User: An exposed aromatic ring among charged and polar side chains poses a chemical problem: how can a binder cover the ring and still satisfy its neighbours? That is the situation at this site on the Stage 0 sporulation protein A homolog from Eubacteriales.

The target sequence is: MYNVALIDNDIKCLEYMSRLLEGNEHITSLTCFQQRDGYLEELQKGNIHIAFIRLGSPGLHGFSLAKATRKVSPVTRIVFLASADSHAVIAFEERASGYLVLPVKQKRLDEVVENIMKRDLWRRGGLPE

The starting 82-residue minibinder is: MNPYLPLARAGISEAQIAGVFRVGLALKEAMVRLTKRRGGKESDVDYPDYLALFEDFVERQIRRKRRGEPLDLESFYRRLRQ

The predicted pose of the binder on its target:
Amino acid sequence: MYNVALIDNDIKCLEYMSRLLEGNEHITSLTCFQQRDGYLEELQKGNIHIAFIRLGSPGLHGFSLAKATRKVSPVTRIVFLASADSHAVIAFEERASGYLVLPVKQKRLDEVVENIMKRDLWRRGGLPE
Amino acid sequence: MNPYLPLARAGISEAQIAGVFRVGLALKEAMVRLTKRRGGKESDVDYPDYLALFEDFVERQIRRKRRGEPLDLESFYRRLRQ
């Protein structure tokens, strides 16, 4: 039951990731953005539950975008898409809900979404946040 | 941005502030290595991302100090050096 945003300015990666995300049964909508401003405008509507943000793509500034996301919508879960050589830098960033190594495999994407869902179901037990 | 004043206002010692900046340098160096591995130059390092990561790290250390917890510098430094 998730409204998902995918932010990546690489059209081929966008198309690939869109197919994988559309194959996940828990995703009810997917909106793709090639640019920061369109995404941030949509984020302000309060409808995005999970944002998949590409790292290492020129002009997106993915960690900065994640920081902006948390400021605008603190409840939005953030999952990074990155090459394997980004691991040390991603480990420095502690607030993401998940991390997917390119090229993304369906099983890994489904595991990340399932982990987010499990944490969200636990929180339905009346715990804040 | 220079986080010296917020760190000092939080009661973080000069030695620990130096440690925070040492982690910041290690972070920049890790991002430089990553940029060069991808065919870029040092000037191609994503500065907005560096600032976002370092500012979040500084804020975390200030929160730890205010909660009476020790700063977490050494494990981050080691992770970045790998």
């Amino acid at each position: 039951m998730y409204n998902v945003a995918l932010i990546d300015n690489d059209i081929k990666c966008l198309e690939y990731m869109s197919r994988l995300l559309e194959g996940n049964e828990h995703i009810t909508s997917l909106t793709c953005f090639q640019q920061r401003d369109g995404y941030l405008e949509e984020l302000q509507k309060g409808n995005i539950h999970i944002a998949f943000i590409r790292l290492g793509s020129p002009g997106l500034h993915g960690f900065s975008l994640a920081k902006a996301t948390r400021k605008v919508s603190p409840v939005t879960r953030i999952v990074f898409l990155a090459s394997a050589d980004s691991h040390a830098v991603i480990a420095f960033e502690e607030r993401a809900s998940g991390y997917l190594v390119l090229p993304v495999k369906q099983k890994r994407l489904d595991e990340v979404v399932e982990n987010i869902m499990k944490r969200d179901l636990w929180r339905r037990g009346g715990l804040p946040e | 941005m220079n986080p010296y004043l917020p760190l000092a206002r939080a009661g973080i010692s000069e030695a620990q502030i130096a440690g925070v900046f040492r982690v910041g340098l290690a972070l920049k160096e890790a991002m430089v290595r990553l940029t060069k591995r991808r065919g870029g130059k040092e000037s191609d390092v994503d500065y907005p991302d560096y600032l976002a990561l370092f500012e979040d790290f500084v804020e975390r250390q200030i929160r730890r100090k205010r909660r009476g917890e020790p700063l977490d510098l050494e494990s981050f430094y080691r992770r970045l050096r790998q």

Expert: Every structure and binding outcome here is computed by a prediction model, not measured. The ring is target Phe92, with Asp85, Glu93, Glu94 and Arg95 nearby, and target His61 to Lys67 forms an adjoining patch. All swaps are in the binder, and each candidate is compared with the parent sequence, the best design so far.

User: What happens with p.Asp46Ser, p.Ala52Val, p.Leu53Glu and p.Glu59Met? On the target, Asp46 hydrogen-bonds to His61, Ala52 touches Ser64 and Lys67, Leu53 meets Phe63, Phe92 and Glu93, and Glu59 pairs with Lys67.

Expert: This candidate is predicted to bind far more weakly, and no reliable pose emerges. An acid beside the target's rings and Glu93 is a plausible liability, though the swaps cannot be separated.

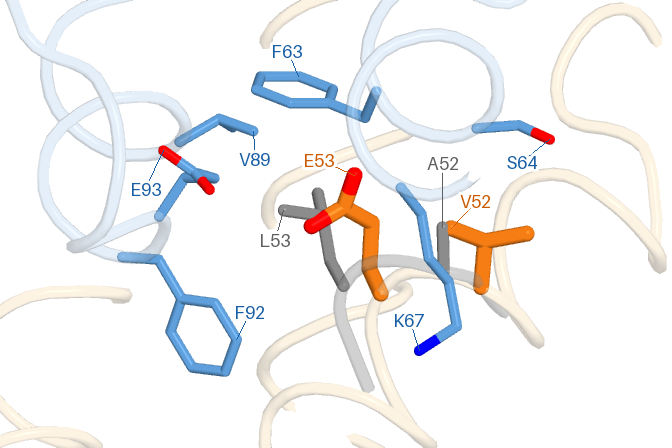
Swaps p.Leu53Glu and p.Ala52Val are overlaid on the parent pose near target Phe63, Ser64 and Phe92, with old side chains gray, new ones orange and target residues blue. Only one of the repeated predictions is pictured each time, with dashes for its possible hydrogen bonds; some don't hold up in repeat predictions, and the text doesn't count them.

User: How about p.Leu27Arg with p.Leu53Phe? Both leucines lie against target Phe92.

Expert: The pair is predicted to be very harmful, leaving the binder's placement uncertain. Arginine probably brings charge to a greasy contact, while phenylalanine may be too bulky.

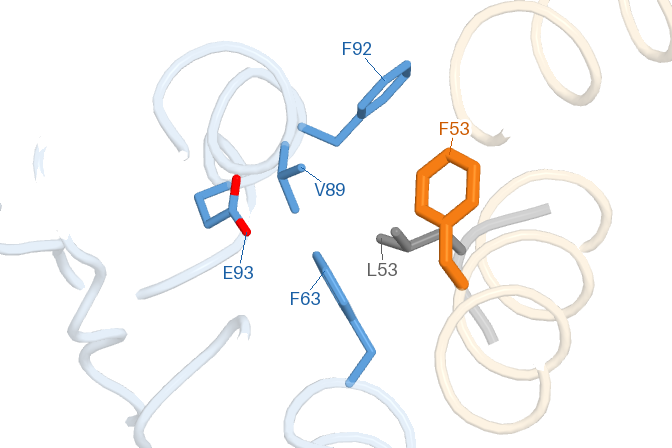
Swap p.Leu53Phe is shown with target Phe63, Phe92 and Glu93.

User: And p.Leu53Tyr with p.Arg60Lys? Leu53 reaches both target phenylalanines, and Arg60 forms a salt bridge with target Glu94.

Expert: It comes out far behind in the prediction, without a dependable pose. Lysine retains the charge, so suspicion falls on the larger ring at 53, though neither swap is isolated.

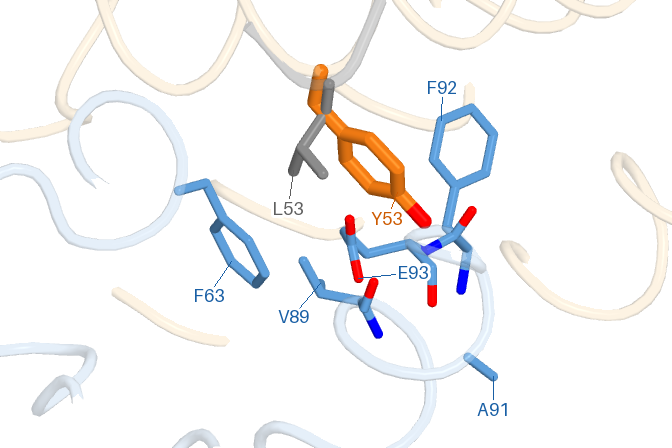
Swap p.Leu53Tyr is overlaid on the parent pose beside target Phe63, Phe92 and Glu93.

User: Binder Val23 and Leu27 both rest on target Phe92. What do p.Val23Ser and p.Leu27Gln do?

Expert: Much weaker binding is predicted, and the complex is poorly defined. Polar side chains presumably make a poor cover for the ring, as they give up water for little in return.

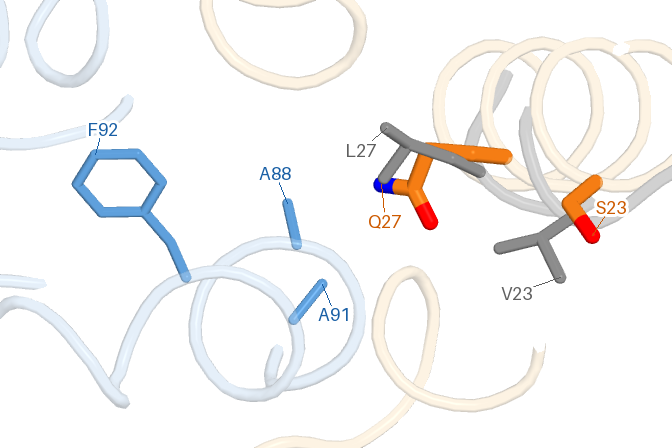
Swaps p.Leu27Gln and p.Val23Ser appear near target Ala88, Ala91 and Phe92.

User: What about p.Pro48Met and p.Phe57Asn? Pro48 touches target His61, and Phe57 touches target Phe92.

Expert: The candidate comes out behind in the prediction. Met48 keeps the histidine contact, but Asn57 finds no lasting partner, and the binder's Arg60 salt bridge to target Glu94 disappears. Losing aromatic cover for Phe92 is the likelier cost.

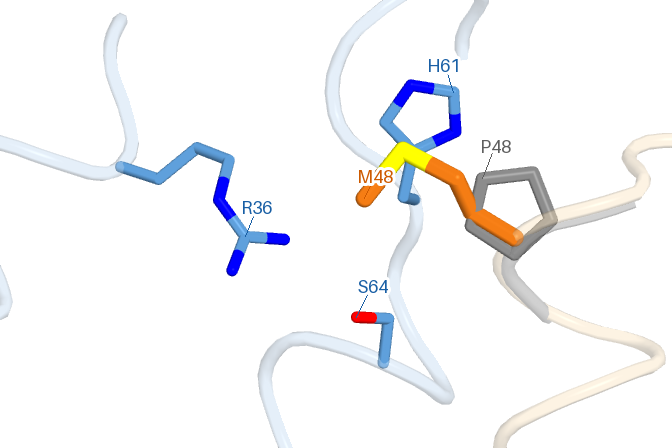
Swap p.Pro48Met is drawn with target Arg36, His61 and Ser64.

User: Consider p.Val23Tyr, p.Leu34Gly, p.Ala52Gln and p.Leu53Asn. The old residues meet the target at Phe92 (Val23), Asp85 and Ser86 (Leu34), Ser64 and Lys67 (Ala52), and Phe63, Phe92 and Glu93 (Leu53).

Expert: Together they are predicted to be severely harmful, and no trustworthy arrangement is found. Crowding, a glycine-loosened helix or lost hydrophobic contact could each contribute.

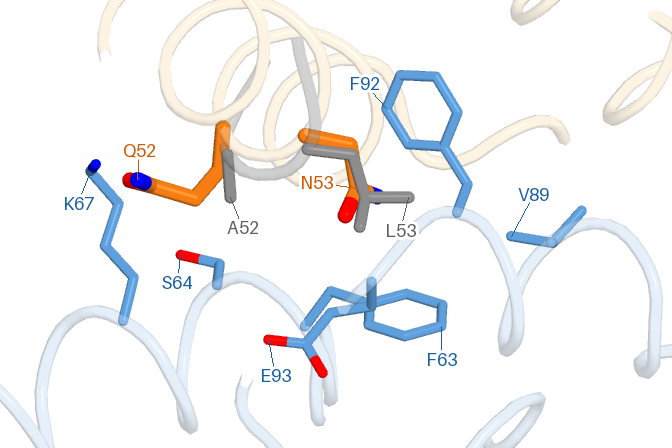
Swaps p.Leu53Asn and p.Ala52Gln are overlaid on the parent pose near target Phe63, Ser64 and Phe92.

User: How do p.Asp49Ser and p.Glu59Ile fare? Asp49 hydrogen-bonds to the target backbone at Gly62, Phe63 and Ser64, while Glu59 pairs with target Lys67.

Expert: They fall far behind in the prediction, with the docking unresolved. A carboxylate suits the exposed backbone NH groups at the start of a helix, and serine probably cannot replace it. Isoleucine also removes the charge facing Lys67.

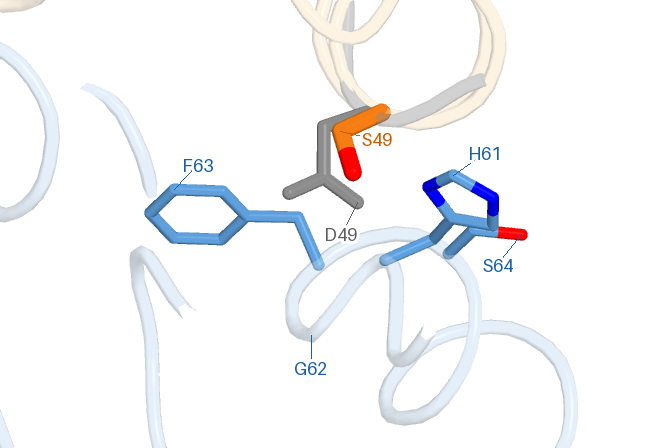
Swap p.Asp49Ser is overlaid on the parent pose at target His61 to Ser64.

User: What of p.Leu34Ser and p.Phe76Tyr? Leu34 leans on target Asp85 and Ser86, and Phe76 on target Phe92 and Glu94.

Expert: This candidate is predicted to bind more tightly and becomes the parent sequence. Ser34 hydrogen-bonds to the backbone and side chain of Asp85, while Tyr76 keeps the ring's contacts and adds a hydrogen bond to Glu94. Binder Arg38 loses its bonds to target Ser83 and Ser86, but giving the acids hydroxyl partners seems to outweigh that. The swaps share the credit.

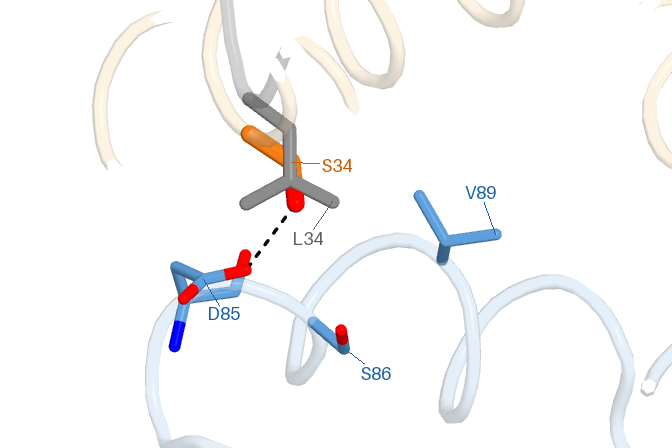
Swap p.Leu34Ser is shown beside target Asp85, Ser86 and Val89.

User: In this parent, Arg79 pairs with target Glu94 and Leu80 touches target Phe92. What follows from p.Arg79Gln and p.Leu80Tyr?

Expert: Binding is predicted to be far weaker. The binder shifts: Gln79 reaches target Val89 and Phe92, Tyr80 only grazes target Val89 and Ile90, and binder Val23 and Leu27 leave Phe92. Tyrosine may be too large for the cluster around that ring.

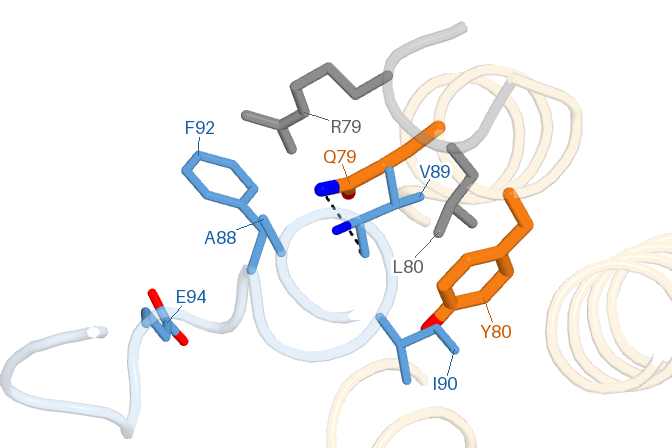
Swaps p.Arg79Gln and p.Leu80Tyr appear with target Val89, Ile90, Phe92 and Glu94.

User: And p.Ile12Leu with p.Arg37Asp? Ile12 has no regular target partner, and Arg37 lies against target Asp85.

Expert: The pair is predicted to be helpful and joins the parent sequence. Leu12 stays off the interface, and Asp37 still touches Asp85. The contacts do not explain the gain, especially as it places an acid beside an acid.

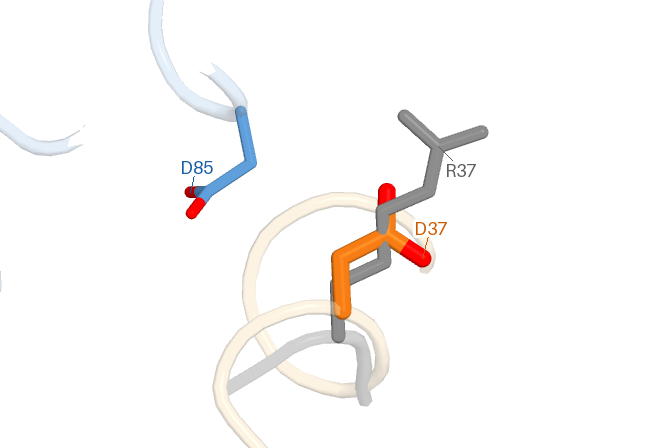
Swap p.Arg37Asp is drawn next to target Asp85.

User: What about p.Pro48Ile, p.Pro70Asp, p.Tyr77Leu and p.Arg79Leu? Pro48 touches target His61, Arg79 pairs with target Glu94, and the others have no consistent target contact.

Expert: The candidate comes out ahead in the prediction, so all four carry forward. Ile48 stays on His61, and Asp70 and Leu77 remain clear of the target. Leu79 trades the salt bridge for contact with target Ala91 and Phe92. Fuller burial of the ring is a reasonable explanation, although no swap is tested alone.

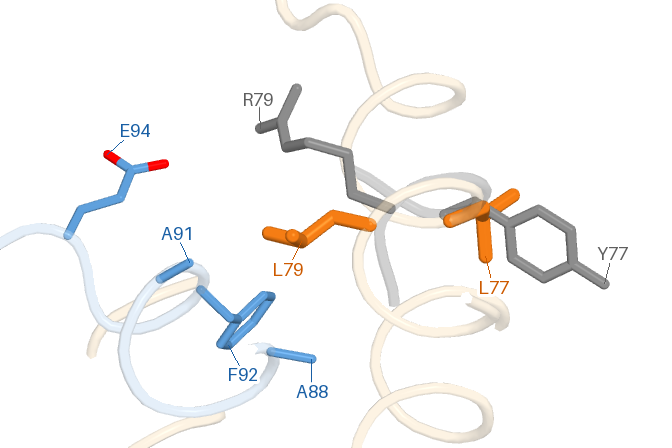
Swaps p.Arg79Leu and p.Tyr77Leu are shown near target Ala91, Phe92 and Glu94.

User: What do p.Asp49Val and p.Arg64Lys do? Asp49 still holds the target backbone at Gly62 to Ser64, whereas binder Arg64 has no stable target partner.

Expert: They are predicted to be very harmful, and the binder has no convincing placement. Valine's side chain cannot accept hydrogen bonds, making it a likelier cause than the conservative lysine swap.

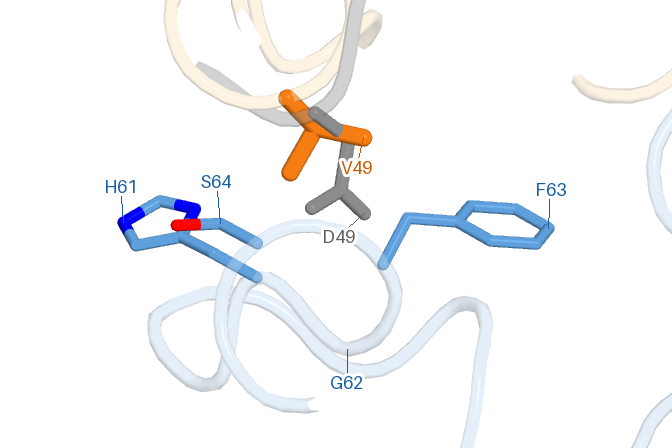
Swap p.Asp49Val is overlaid on the parent pose at target His61 to Ser64.

User: How about p.Arg60Gln and p.Gln82Ile? Arg60 now bonds to the target's Phe92 backbone and pairs with Glu94, close to the like-charged Arg95. Gln82 just brushes target His87.

Expert: Weaker binding is predicted. Gln60 makes only slight contact with Glu94 and Arg95, and Ile82 makes no lasting target contact. Arginine's reach and charge appear to be worth the possible repulsion.

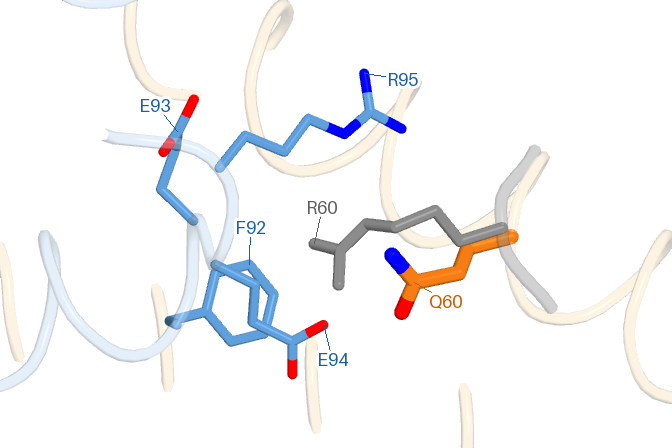
Swap p.Arg60Gln appears with target Phe92 to Arg95.

User: Ile48 sits on target His61, and Ala52 on target Ser64. What happens with p.Ile48Met and p.Ala52Gly?

Expert: The prediction puts this candidate behind. Met48 touches His61 and Ser64, while Gly52 merely skims target Lys67. Farther away, binder Ser34 loses its side-chain bond to target Asp85, and binder Arg38 its salt bridge. Glycine may loosen the helix and alter its seating.

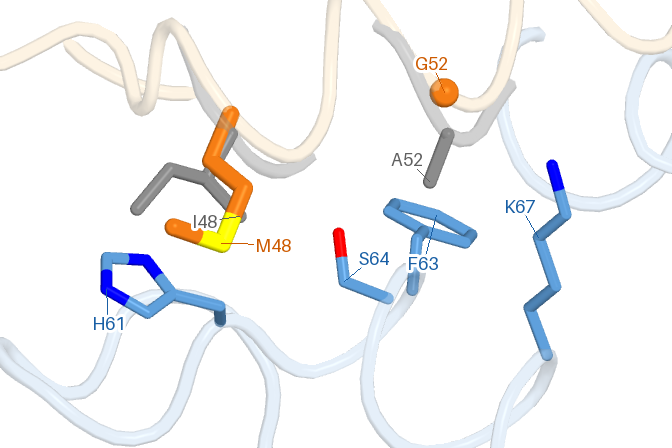
Swaps p.Ile48Met and p.Ala52Gly are drawn with target His61, Ser64 and Lys67.

User: Consider p.Ser34Ala, p.Asp49Glu, p.Asp56Glu and p.Leu80Met. On the target, Ser34 bonds to Asp85, Asp49 to the Gly62 to Ser64 backbone and Asp56 to Arg95, while Leu80 touches Phe92.

Expert: The set is predicted to bind much more weakly, with no credible pose. Glutamate keeps the charge at 49 but may overshoot the backbone. The lost hydroxyl at 34 or the other swaps could also matter.

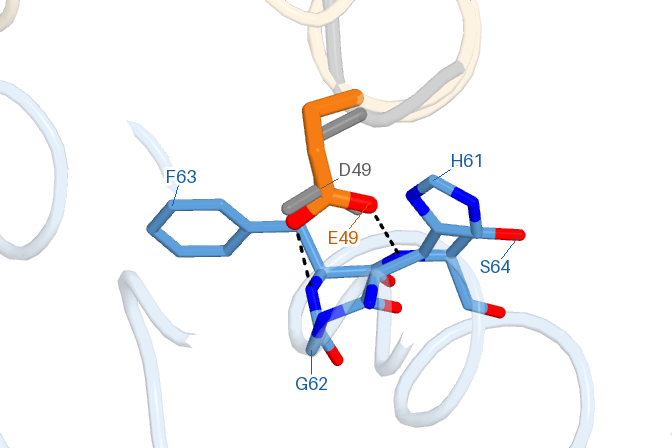
Swap p.Asp49Glu is shown at target His61 to Ser64.

User: And p.Ser34Asn, p.Arg38Asp, p.Glu55Gln and p.Leu80Val? Ser34 and Arg38 hold target Asp85, Glu55 pairs with target Lys67, and Leu80 meets target Phe92.

Expert: This one comes out far behind in the prediction. The binder moves, with Asn34 bonding to target Ser86 and His87, and Asp38 to Ser86. Gln55 hardly reaches Lys67, Val80 loses contact, and binder Val23 and Leu27 leave Phe92. Repulsion between Asp38 and Asp85 may help drive the shift.

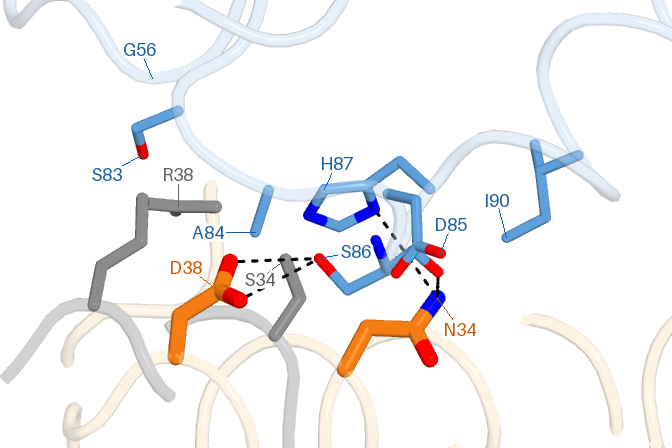
Swaps p.Ser34Asn and p.Arg38Asp appear near target Asp85, Ser86 and His87.

User: What of p.Ser34Phe, p.Asp49Asn, p.Ala52Leu and p.Arg64Gln? Ser34 bonds to target Asp85, Asp49 grips the target backbone, Ala52 touches target Ser64, and Arg64 lacks a regular target partner.

Expert: The combination is predicted to be highly harmful, and its binding geometry is uncertain. Asparagine has aspartate's shape without its charge, which may weaken the grip. Added bulk at 34 and 52 could also be responsible.

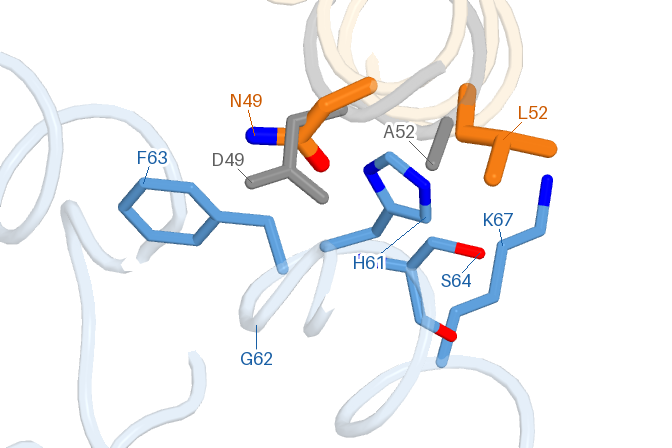
Swaps p.Asp49Asn and p.Ala52Leu are overlaid on the parent pose near target His61 to Ser64 and Lys67.

User: How do p.Asp46Asn and p.Tyr76Gln fare? Asp46 hydrogen-bonds to target His61, and Tyr76 touches target Phe92 while bonding to Glu94.

Expert: Far weaker binding is predicted. Yet Asn46 keeps His61 and adds a bond to the target's Leu60 backbone, and Gln76 still touches Phe92 and bonds to Glu94. Binder Ser34 and Asp37 do lose contacts with target Asp85. The missing ring or charge may matter, but the local contacts hardly explain so large a drop.

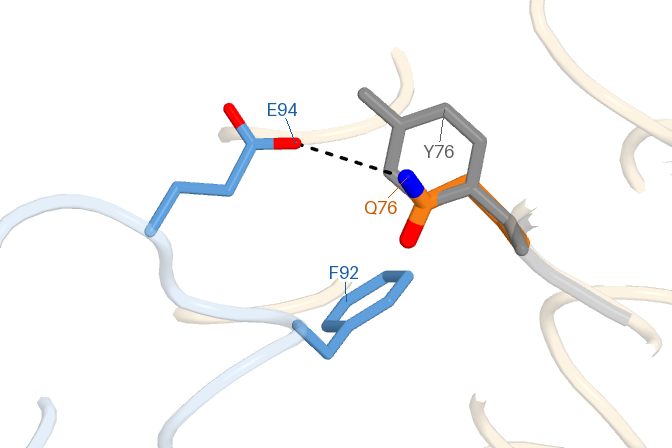
Swap p.Tyr76Gln is drawn with target Phe92 and Glu94.

User: What about p.Asp46Pro and p.Arg64Tyr? Asp46 bonds to target His61, while binder Arg64 makes no persistent target contact.

Expert: The candidate lands far behind in the prediction, without a reliable pose. Proline cannot keep the side-chain hydrogen bond and may reshape the loop leading to binder Asp49. An effect of the tyrosine cannot be excluded.

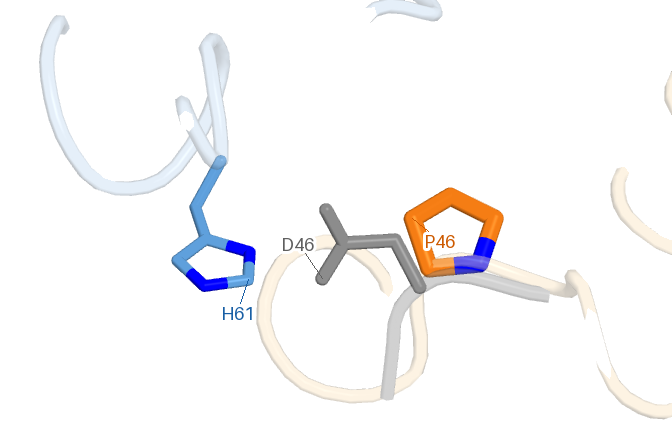
Swap p.Asp46Pro is overlaid on the parent pose beside target His61.

User: Which design is best overall?

Expert: It is the one carrying p.Ile12Leu, p.Leu34Ser, p.Arg37Asp, p.Pro48Ile, p.Pro70Asp, p.Phe76Tyr, p.Tyr77Leu and p.Arg79Leu. It is predicted to bind far more tightly than the starting design, with a confidently modelled interface.

Its sequence is: MNPYLPLARAGLSEAQIAGVFRVGLALKEAMVRSTKDRGGKESDVDYIDYLALFEDFVERQIRRKRRGEDLDLESYLRLLRQ

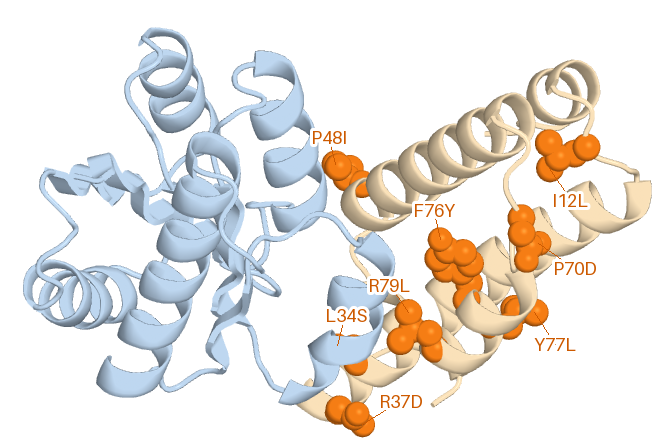
The whole final complex shows the target in pale blue, the binder in pale orange and side chains that differ from the start as orange spheres.

User: What does this target want from a binder?

Expert: The predictions favor a hydrophobic cover for target Phe92, supplied by binder Val23, Leu27, Phe57, Tyr76, Leu79 and Leu80, with Leu53 against target Phe63. They also favor aspartate at binder position 49, facing the target backbone at Gly62 to Ser64. Every candidate replacing Asp49 or Leu53 loses a reliable pose, although each carries other swaps too.

Around that core, the favored partners are binder Asp46 and Ile48 for target His61, a small Ala52 for target Ser64, Ser34 and Arg38 for target Asp85, and Arg60 and the Tyr76 hydroxyl for target Glu94. Binder Glu55 and Asp56 complement target Lys67 and Arg95.

Since the swaps come in groups, the warnings are inferences. The predictions argue against polar replacements in the cover for Phe92, larger rings at binder positions 53 and 80, glycine or extra bulk at 52, an acid at 38, and any departure from aspartate at 46 or 49.